Q: What is the target, and where does the binder sit on it?

A: It is a beta-lactamase-inhibitor-like PepSY-like domain-containing protein from Bacteroidota, possibly a single domain of it. A 79-residue minibinder is modelled against its strands and the neighboring loop and helical residues.

Q: Here is the target sequence: MKNILSKIFKFSSVSLPEAVKDSFFQKFGDSINVEWLHSDDFYEAIFYLEGIEYIAHFDSVGKLINLKKNLPIHATPEHIKQKAALHGELMNVIEIIEEEIVGYELIIRDEALIRYSLLLNEKGGLIQKNKL

And the starting binder: MTLVEIVRIRLLRRGFPFEFPPDLAEELDRKYAGNPDLTYRQLALELAAAFDEVPGDPASQEAAAREVVAALPESAEDQ

This is the structural model for those sequences.
């Protein structure tokens, strides 16, 4: 019995271009709990595969612009975890893939429990740090 | 995936490693079943906003979460 599907209603408030629907199904057809949002520049899908949250952005013709994957900390590359440790306690990791370029967004918490967002490139180089 | 599981993941994505106490999870499930327009996107946003207003320790987050959930109507008929 699938309790999840019986308790969660699907969001249908976004009208999707057929090309976006086809591209999403082709790439992520086994996903569950899909939510859609349309903005001026893209269609955003938030969905789940094998217990992992993904966020995908598509243009109006169905091209996948970028993909974010909420990585488990244990699956995060060691050099990224090492960089995180210089800033505080690592709370979450999102892997970002855009045009085959890999990056990471980290949520860090300092000793005062203040949260920060770090954006790192694939090698762990710090691009940006923002207080949350 | 259940409502509670999804909301937990969305809170974690924002850096809030909150675990729902069983009684609070049951209250959420009951109120969610009675409110077909309530979305886990809305609920996760409300909880994250409440967590931003309190210290980051588990007890403070639990108290904040209990306030948010208590404010949810039991069903659409209660409005």
């Amino acid at each position: 019995m699938k309790n999840i599907l019986s308790k969660i209603f699907k969001f249908s408030s976004v009208s999707l271009p057929e090309a976006v629907k086809d591209s999403f199904f082709q790439k992520f057809g086994d996903s569950i709990n899909v939510e859609w949002l349309h903005s001026d520049d893209f269609y955003e899908a938030i969905f789940y595969l094998e217990g992992i949250e993904y966020i995908a952005h598509f243009d109006s013709v169905g091209k996948l612009i970028n993909l974010k994957k909420n990585l488990p900390i244990h699956a995060t590359p060691e050099h990224i975890k090492q960089k995180a440790a210089l800033h505080g306690e690592l709370m979450n990791v999102i892997e970002i893939i855009e045009e085959e370029i890999v990056g990471y967004e980290l949520i860090i918490r300092d000793e005062a429990l203040i949260r920060y967002s770090l954006l790192l490139n694939e090698k762990g180089g710090l691009i940006q740090k923002n207080k949350l | 995936m259940t409502l509670v599981e999804i909301v937990r993941i969305r809170l974690l994505r924002r850096g809030f490693p909150f675990e729902f106490p069983p009684d609070l999870a049951e209250e959420l499930d009951r109120k969610y079943a009675g409110n077909p327009d309530l979305t886990y996107r809305q609920l996760a946003l409300e909880l994250a906003a409440a967590f931003d207003e309190v210290p980051g320790d588990p007890a403070s987050q639990e108290a904040a979460a209990r306030e948010v959930v208590a404010a949810l109507p039991e069903s659409a008929e209660d409005q």

Which residues make up the site?

A: The target's strands present acidic E35, E44 and E53, hydrophobic L37, I46, I55, M91 and I94, aromatic Y48 and basic R115. Its loops add F11 and N33, and a helical stretch adds L5, I8 and F9. All structures and outcomes here are computed, not measured.

Q: The first variant changes the binder's E to A at position 46. How does it fare?

A: E46 has no steady target contact. The variant outperforms the start by a wide margin in silico and becomes the parent sequence, on which variants build until a better one replaces it. A46 grazes target I8, and binder Y40 gains packing and a hydrogen bond with target N33. Removing a charge near the hydrophobic helix may help the binder settle.

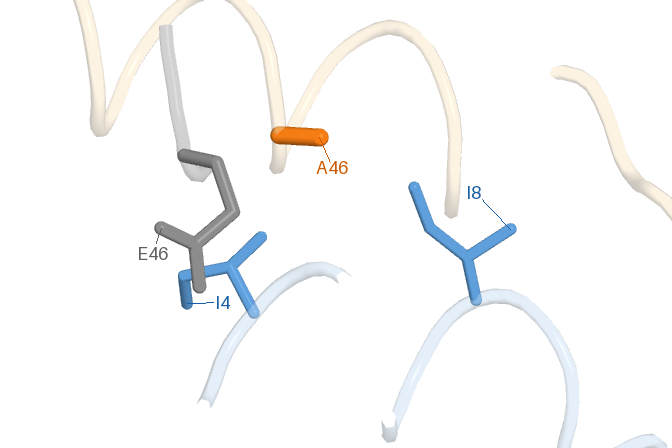
E to A at position 46 near target I4 and I8, with the old side chain gray, the new one orange and target residues blue. Dashes in these pictures mark polar contacts in a single prediction; only those that persist from model to model count as bonds in the text.

Q: Binder Y40 lies against target N33 and E35, hydrogen bonding to both. What about Y to S at position 40?

A: That underperforms the parent sequence. Serine hydrogen bonds to target E35 but loses N33, probably for lack of reach.

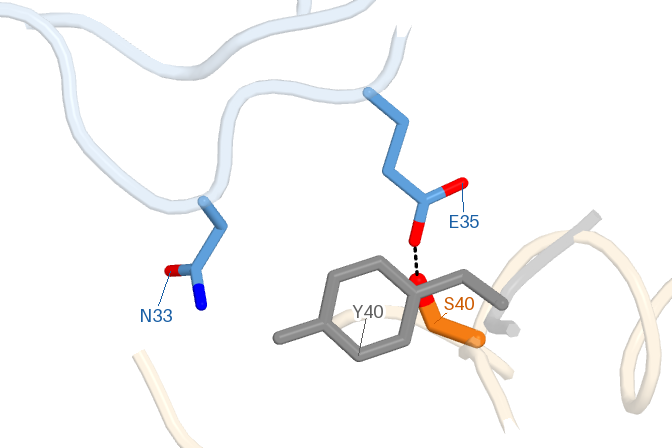
Y to S at position 40, with target N33 and E35.

Q: And R to W at position 14 with L to I at position 72?

A: R14 makes a backbone hydrogen bond with target R115, while L72 brushes target L5 and F9. The pair outperforms the parent sequence, and both substitutions carry forward. W14 keeps the bond and I72 brushes only target L5, so the contacts leave the gain unexplained.

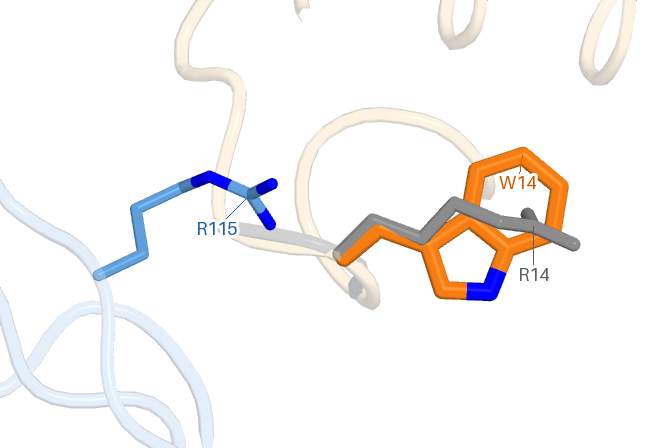
R to W at position 14, with target R115.

Q: What about reverting W to R at position 14, which holds that backbone bond?

A: Performance is about level, and the parent sequence keeps W14. The bond persists, though binder Y40 loses its backbone bond with target E35. This suggests that I72 accounts for the previous gain.

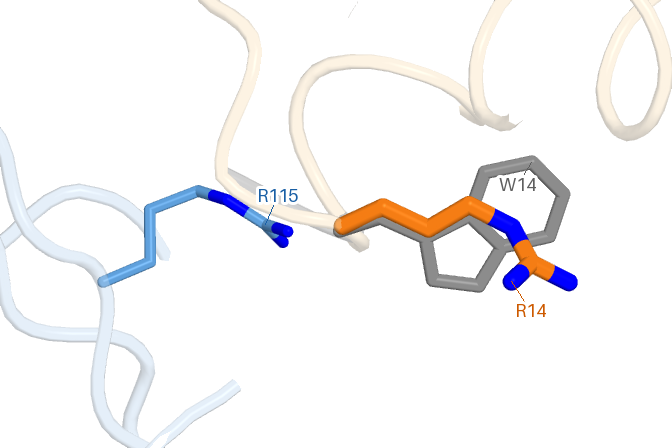
W to R at position 14, with target R115.

Q: How about R to Y at position 10 with P to L at position 17?

A: R10 forms salt bridges with target E35 and E53, rests on target I46 and hydrogen bonds to target Y48. P17 sits against target M91. This variant underperforms badly in silico. Y10 retains only the I46 contact, L17 skims M91, and binder M1 loses its bond to target N33. Losing the salt bridges is a plausible cause, but neither substitution is isolated.

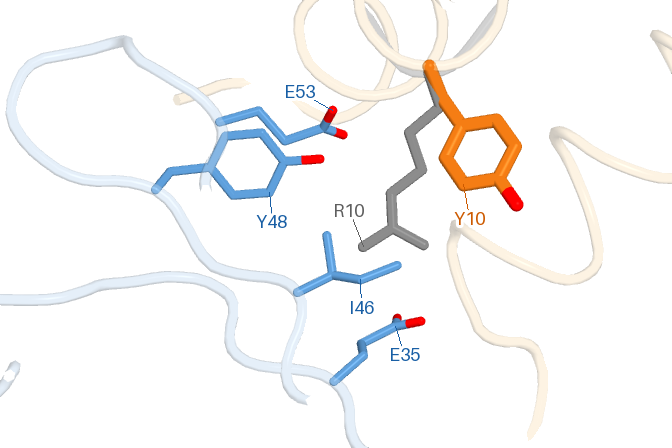
R to Y at position 10, with target E35, I46, Y48 and E53.

Q: What does Y to P at position 40 do, where the ring meets target N33 and E35?

A: It underperforms. Proline makes only faint contact with target E35, and the missing N33 interactions probably matter, as with serine.

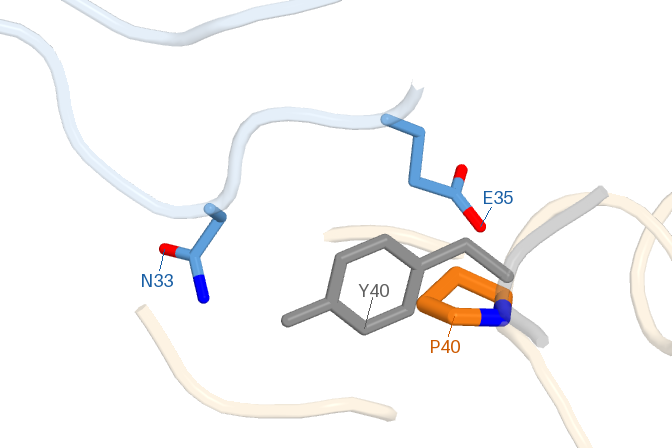
Y to P at position 40, with target N33 and E35.

Q: Suppose V to L at position 7 accompanies W to R at position 14?

A: V7 has no steady target contact, and W14 has the backbone bond with target R115. The combination outperforms the parent sequence in silico and replaces it. L7 also lacks steady contact, and R14 keeps the bond. Since the reversion alone is neutral, leucine likely supplies the gain, perhaps through helix stability or packing within the binder.

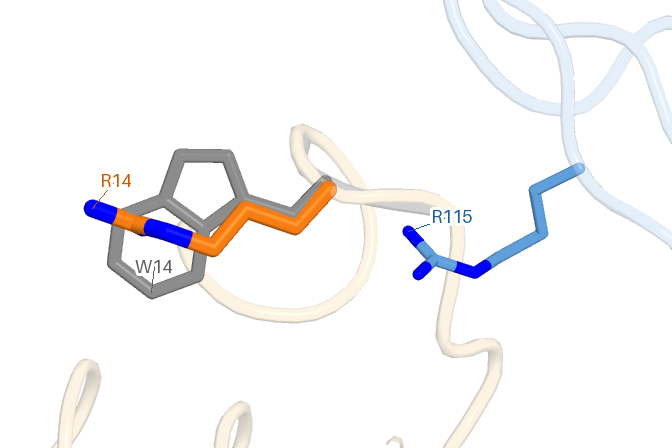
W to R at position 14, beside target R115.

Q: Binder I9 rests against target E53. What follows from I to Y at position 9?

A: The variant underperforms. Y9 spreads over target Y48, G51, I52, E53 and N70 and hydrogen bonds to the G51 backbone, while binder T39 loses a hydrogen bond to target E35. The larger ring may gain its contacts at the expense of fit elsewhere.

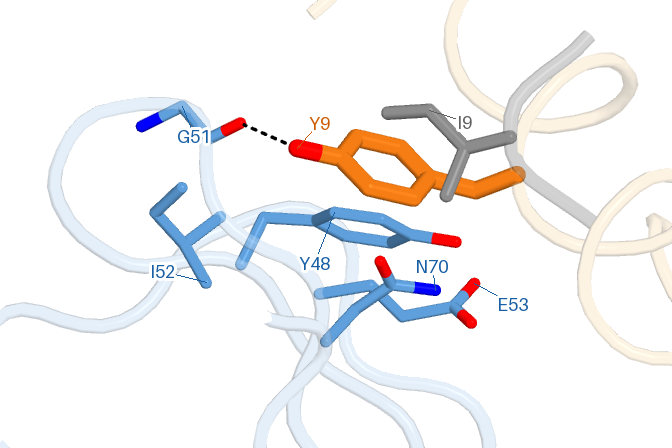
I to Y at position 9, with target Y48, G51, I52, E53 and N70.

Q: And R to Y at position 41?

A: R41 has a salt bridge with target E44, packing with target L37 and a backbone bond with target E35. Tyrosine underperforms here. It keeps the latter two and adds target F11, which apparently cannot make up for the lost charge pair.

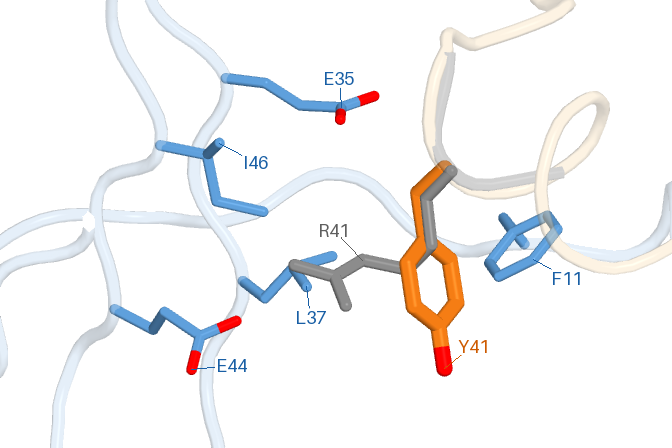
R to Y at position 41, with target F11, E35, L37 and E44.

Q: What about I to Y at position 9 with R to D at position 41, replacing side chains that meet target E53, L37 and E44?

A: Together they underperform by a large margin. Y9 again reaches target Y48, G51, E53 and N70, while D41 hardly meets target E35. An acid facing acidic residues likely compounds the cost of the tyrosine.

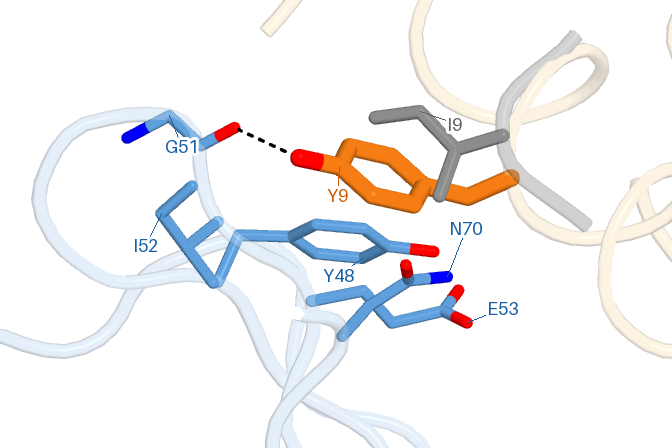
I to Y at position 9, among target Y48, G51, E53 and N70.

Q: Take I to A at position 9, beside target E53, with Y to P at position 40, beside target N33 and E35. What happens?

A: In silico, the variant underperforms heavily. A9 only skims target E53 and N70, and P40 skims target E35. The drop exceeds that for proline alone on an earlier parent sequence, hinting that alanine is too small.

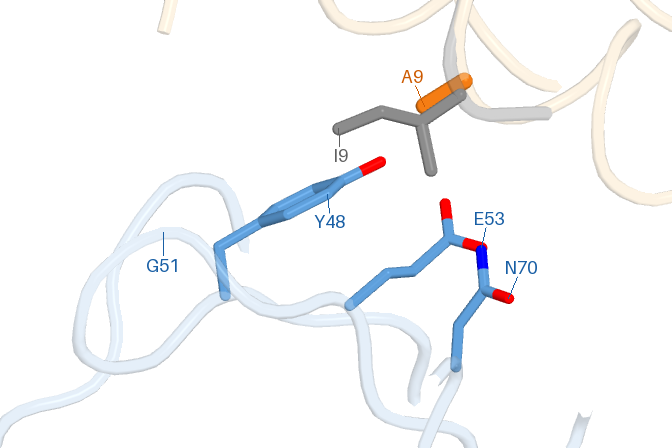
I to A at position 9, with target Y48, G51, E53 and N70.

Q: How do L to F at position 12 and V to M at position 68 fare together?

A: L12 lightly contacts target M91 and N92, and V68 has no steady target partner. The pair greatly underperforms. F12 keeps those light contacts, M68 grazes target M1, and binder I9 gains target Y48. These contacts do not explain the loss.

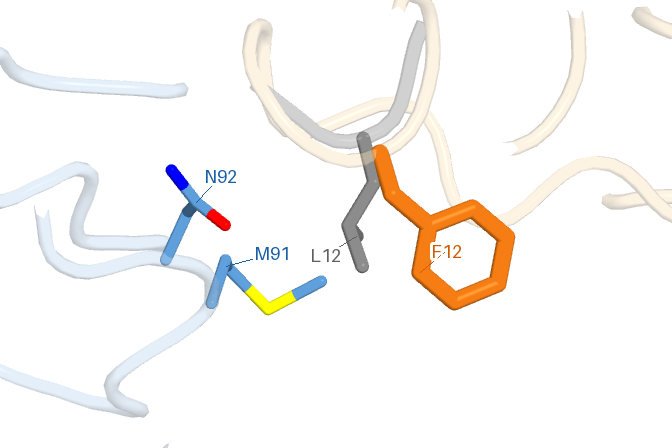
L to F at position 12, with target M91 and N92.

Q: And I to V at position 6 with D to L at position 57?

A: I6 nestles against target N33 and Y48, while D57 grazes target L113. This underperforms severely. The predictions cannot place the binder reliably, so there are no new contacts to interpret, and either substitution could be responsible.

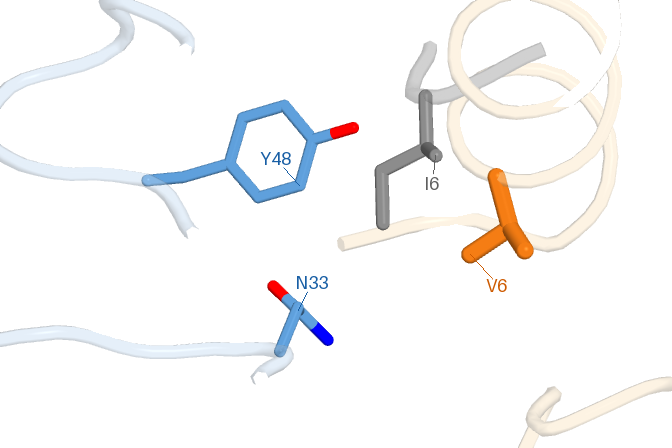
I to V at position 6 near target N33 and Y48, with the variant laid onto the earlier design's pose.

Q: What of L to E at position 38 with A to L at position 50?

A: L38 leans on target F9, and A50 has no steady contact. The result underperforms by a wide margin. E38 meets target F11 instead, L50 meets target I4, and binder T39, Y40 and R41 each lose an interaction with target E35. The pair seems to shift the binder, though their separate roles are unclear.

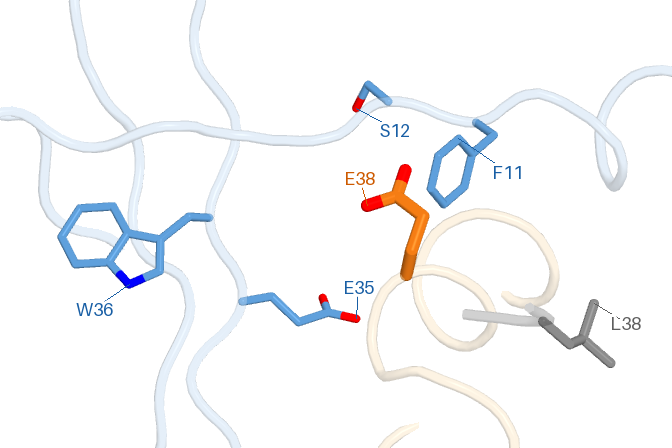
L to E at position 38 near target F11, S12, E35 and W36, with the old binder laid onto the new pose.

Q: Binder R10 bridges target E35 and E53, and binder D37 touches target F11. What about R to L at position 10 with D to S at position 37?

A: That strongly underperforms in silico. S37 preserves its contact, but L10 merely brushes target Y48 and E53, and binder M1 and T39 lose their hydrogen bonds. The missing arginine is the likelier cause, though it is not isolated.

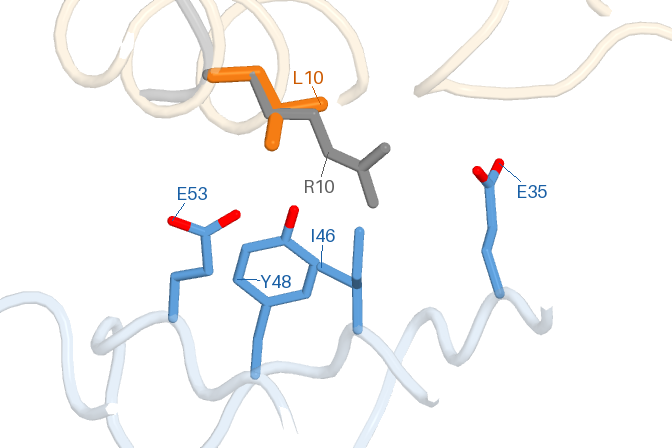
R to L at position 10, with target E35, I46, Y48 and E53.

Q: Then R to K at positions 10 and 14, the first between those acids and the second bonded to target R115?

A: The lysine pair underperforms. Both keep their polar contacts, but K10 loses target I46. Binder I9 and R13 gain packing, while binder M1 and T39 lose hydrogen bonds and R41 its salt bridge. Charge alone may not reproduce arginine's fit.

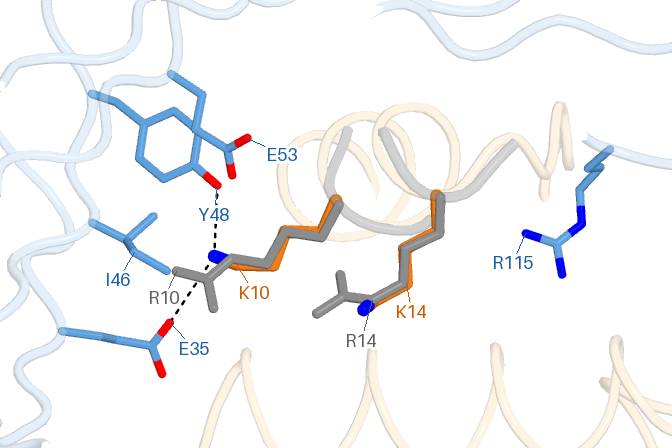
R to K at positions 10 and 14, with target E35, I46, Y48, E53 and R115.

Q: What does M to S at position 1 do?

A: Binder M1 lies on target Y48 and makes a backbone bond with target N33. Serine underperforms by a large margin. It holds no steady contact, and binder Y40 loses its packing against target E35, suggesting that methionine anchors this edge of the interface.

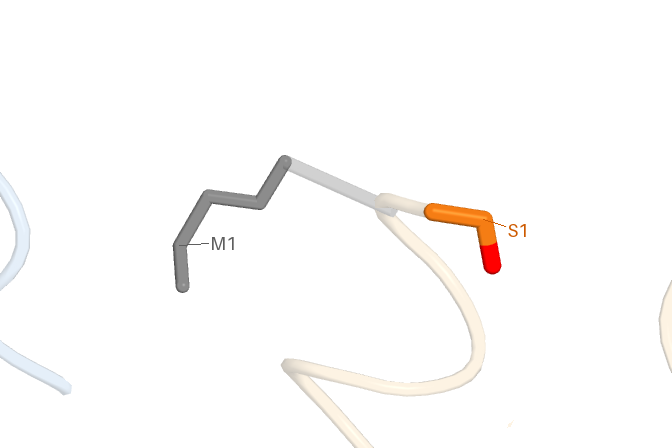
M to S at position 1, with the old binder laid onto the new pose and no target residue close enough to draw.

Q: And L to R at position 12, where leucine brushes target M91 and N92?

A: It roughly matches the parent sequence, which stays unchanged. R12 hydrogen bonds to target N70, N92 and the L71 backbone, and binder M1 and I9 gain packing. The cost of taking a charged group out of water may offset these additions.

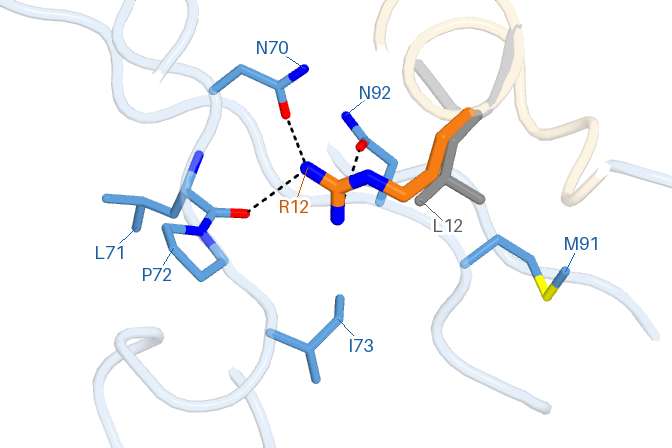
L to R at position 12, with target N70, L71, M91 and N92.

Q: How about Y to V at position 40, against target N33 and E35?

A: Valine underperforms in silico. It scarcely reaches target E35, although binder L38 gains target I8. Like serine and proline, it seems unable to replace tyrosine's hold on target N33.

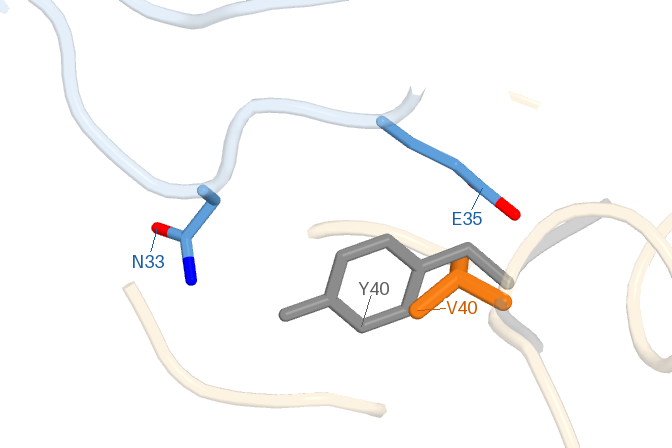
Y to V at position 40, with target N33 and E35.

Q: Which design is best overall?

A: It carries V to L at position 7, E to A at position 46 and L to I at position 72. It far outperforms the start in silico, with a confidently predicted interface.

Its sequence is: MTLVEILRIRLLRRGFPFEFPPDLAEELDRKYAGNPDLTYRQLALALAAAFDEVPGDPASQEAAAREVVAAIPESAEDQ

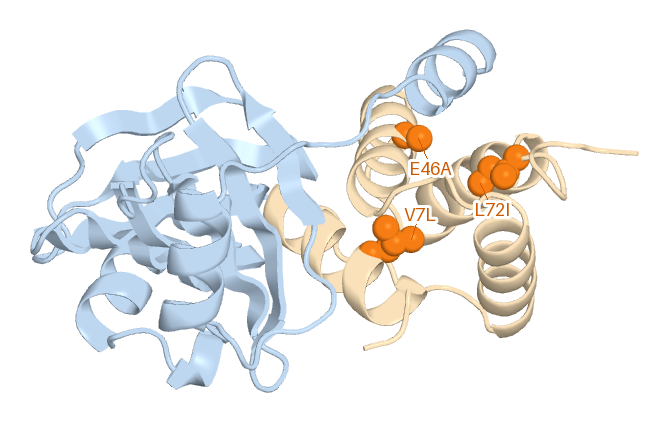
The whole final complex, with the target pale blue, the binder pale orange and side chains that differ from the start as orange spheres.

Q: So what does this target want from a binder?

A: The predictions favor arginines facing its acids: binder R10 between target E35 and E53, and binder R41 at target E44. They also favor tyrosine at position 40 against target N33, methionine at position 1 on target Y48, and a medium-sized hydrophobic side chain at position 9. Binder I6 adds packing, and binder R13 and D52 pair with target E53 and R115 respectively, though no variant isolates their contributions.

Around that core, the predictions favor alanine at position 46 and probably leucine at 7 and isoleucine at 72, all with little or no direct contact. Position 14 accepts arginine or tryptophan. They disfavor removing the salt bridges at 10 or 41, shrinking the side chains at 1 or 40, and placing tyrosine at 9, even though it touches more of the target.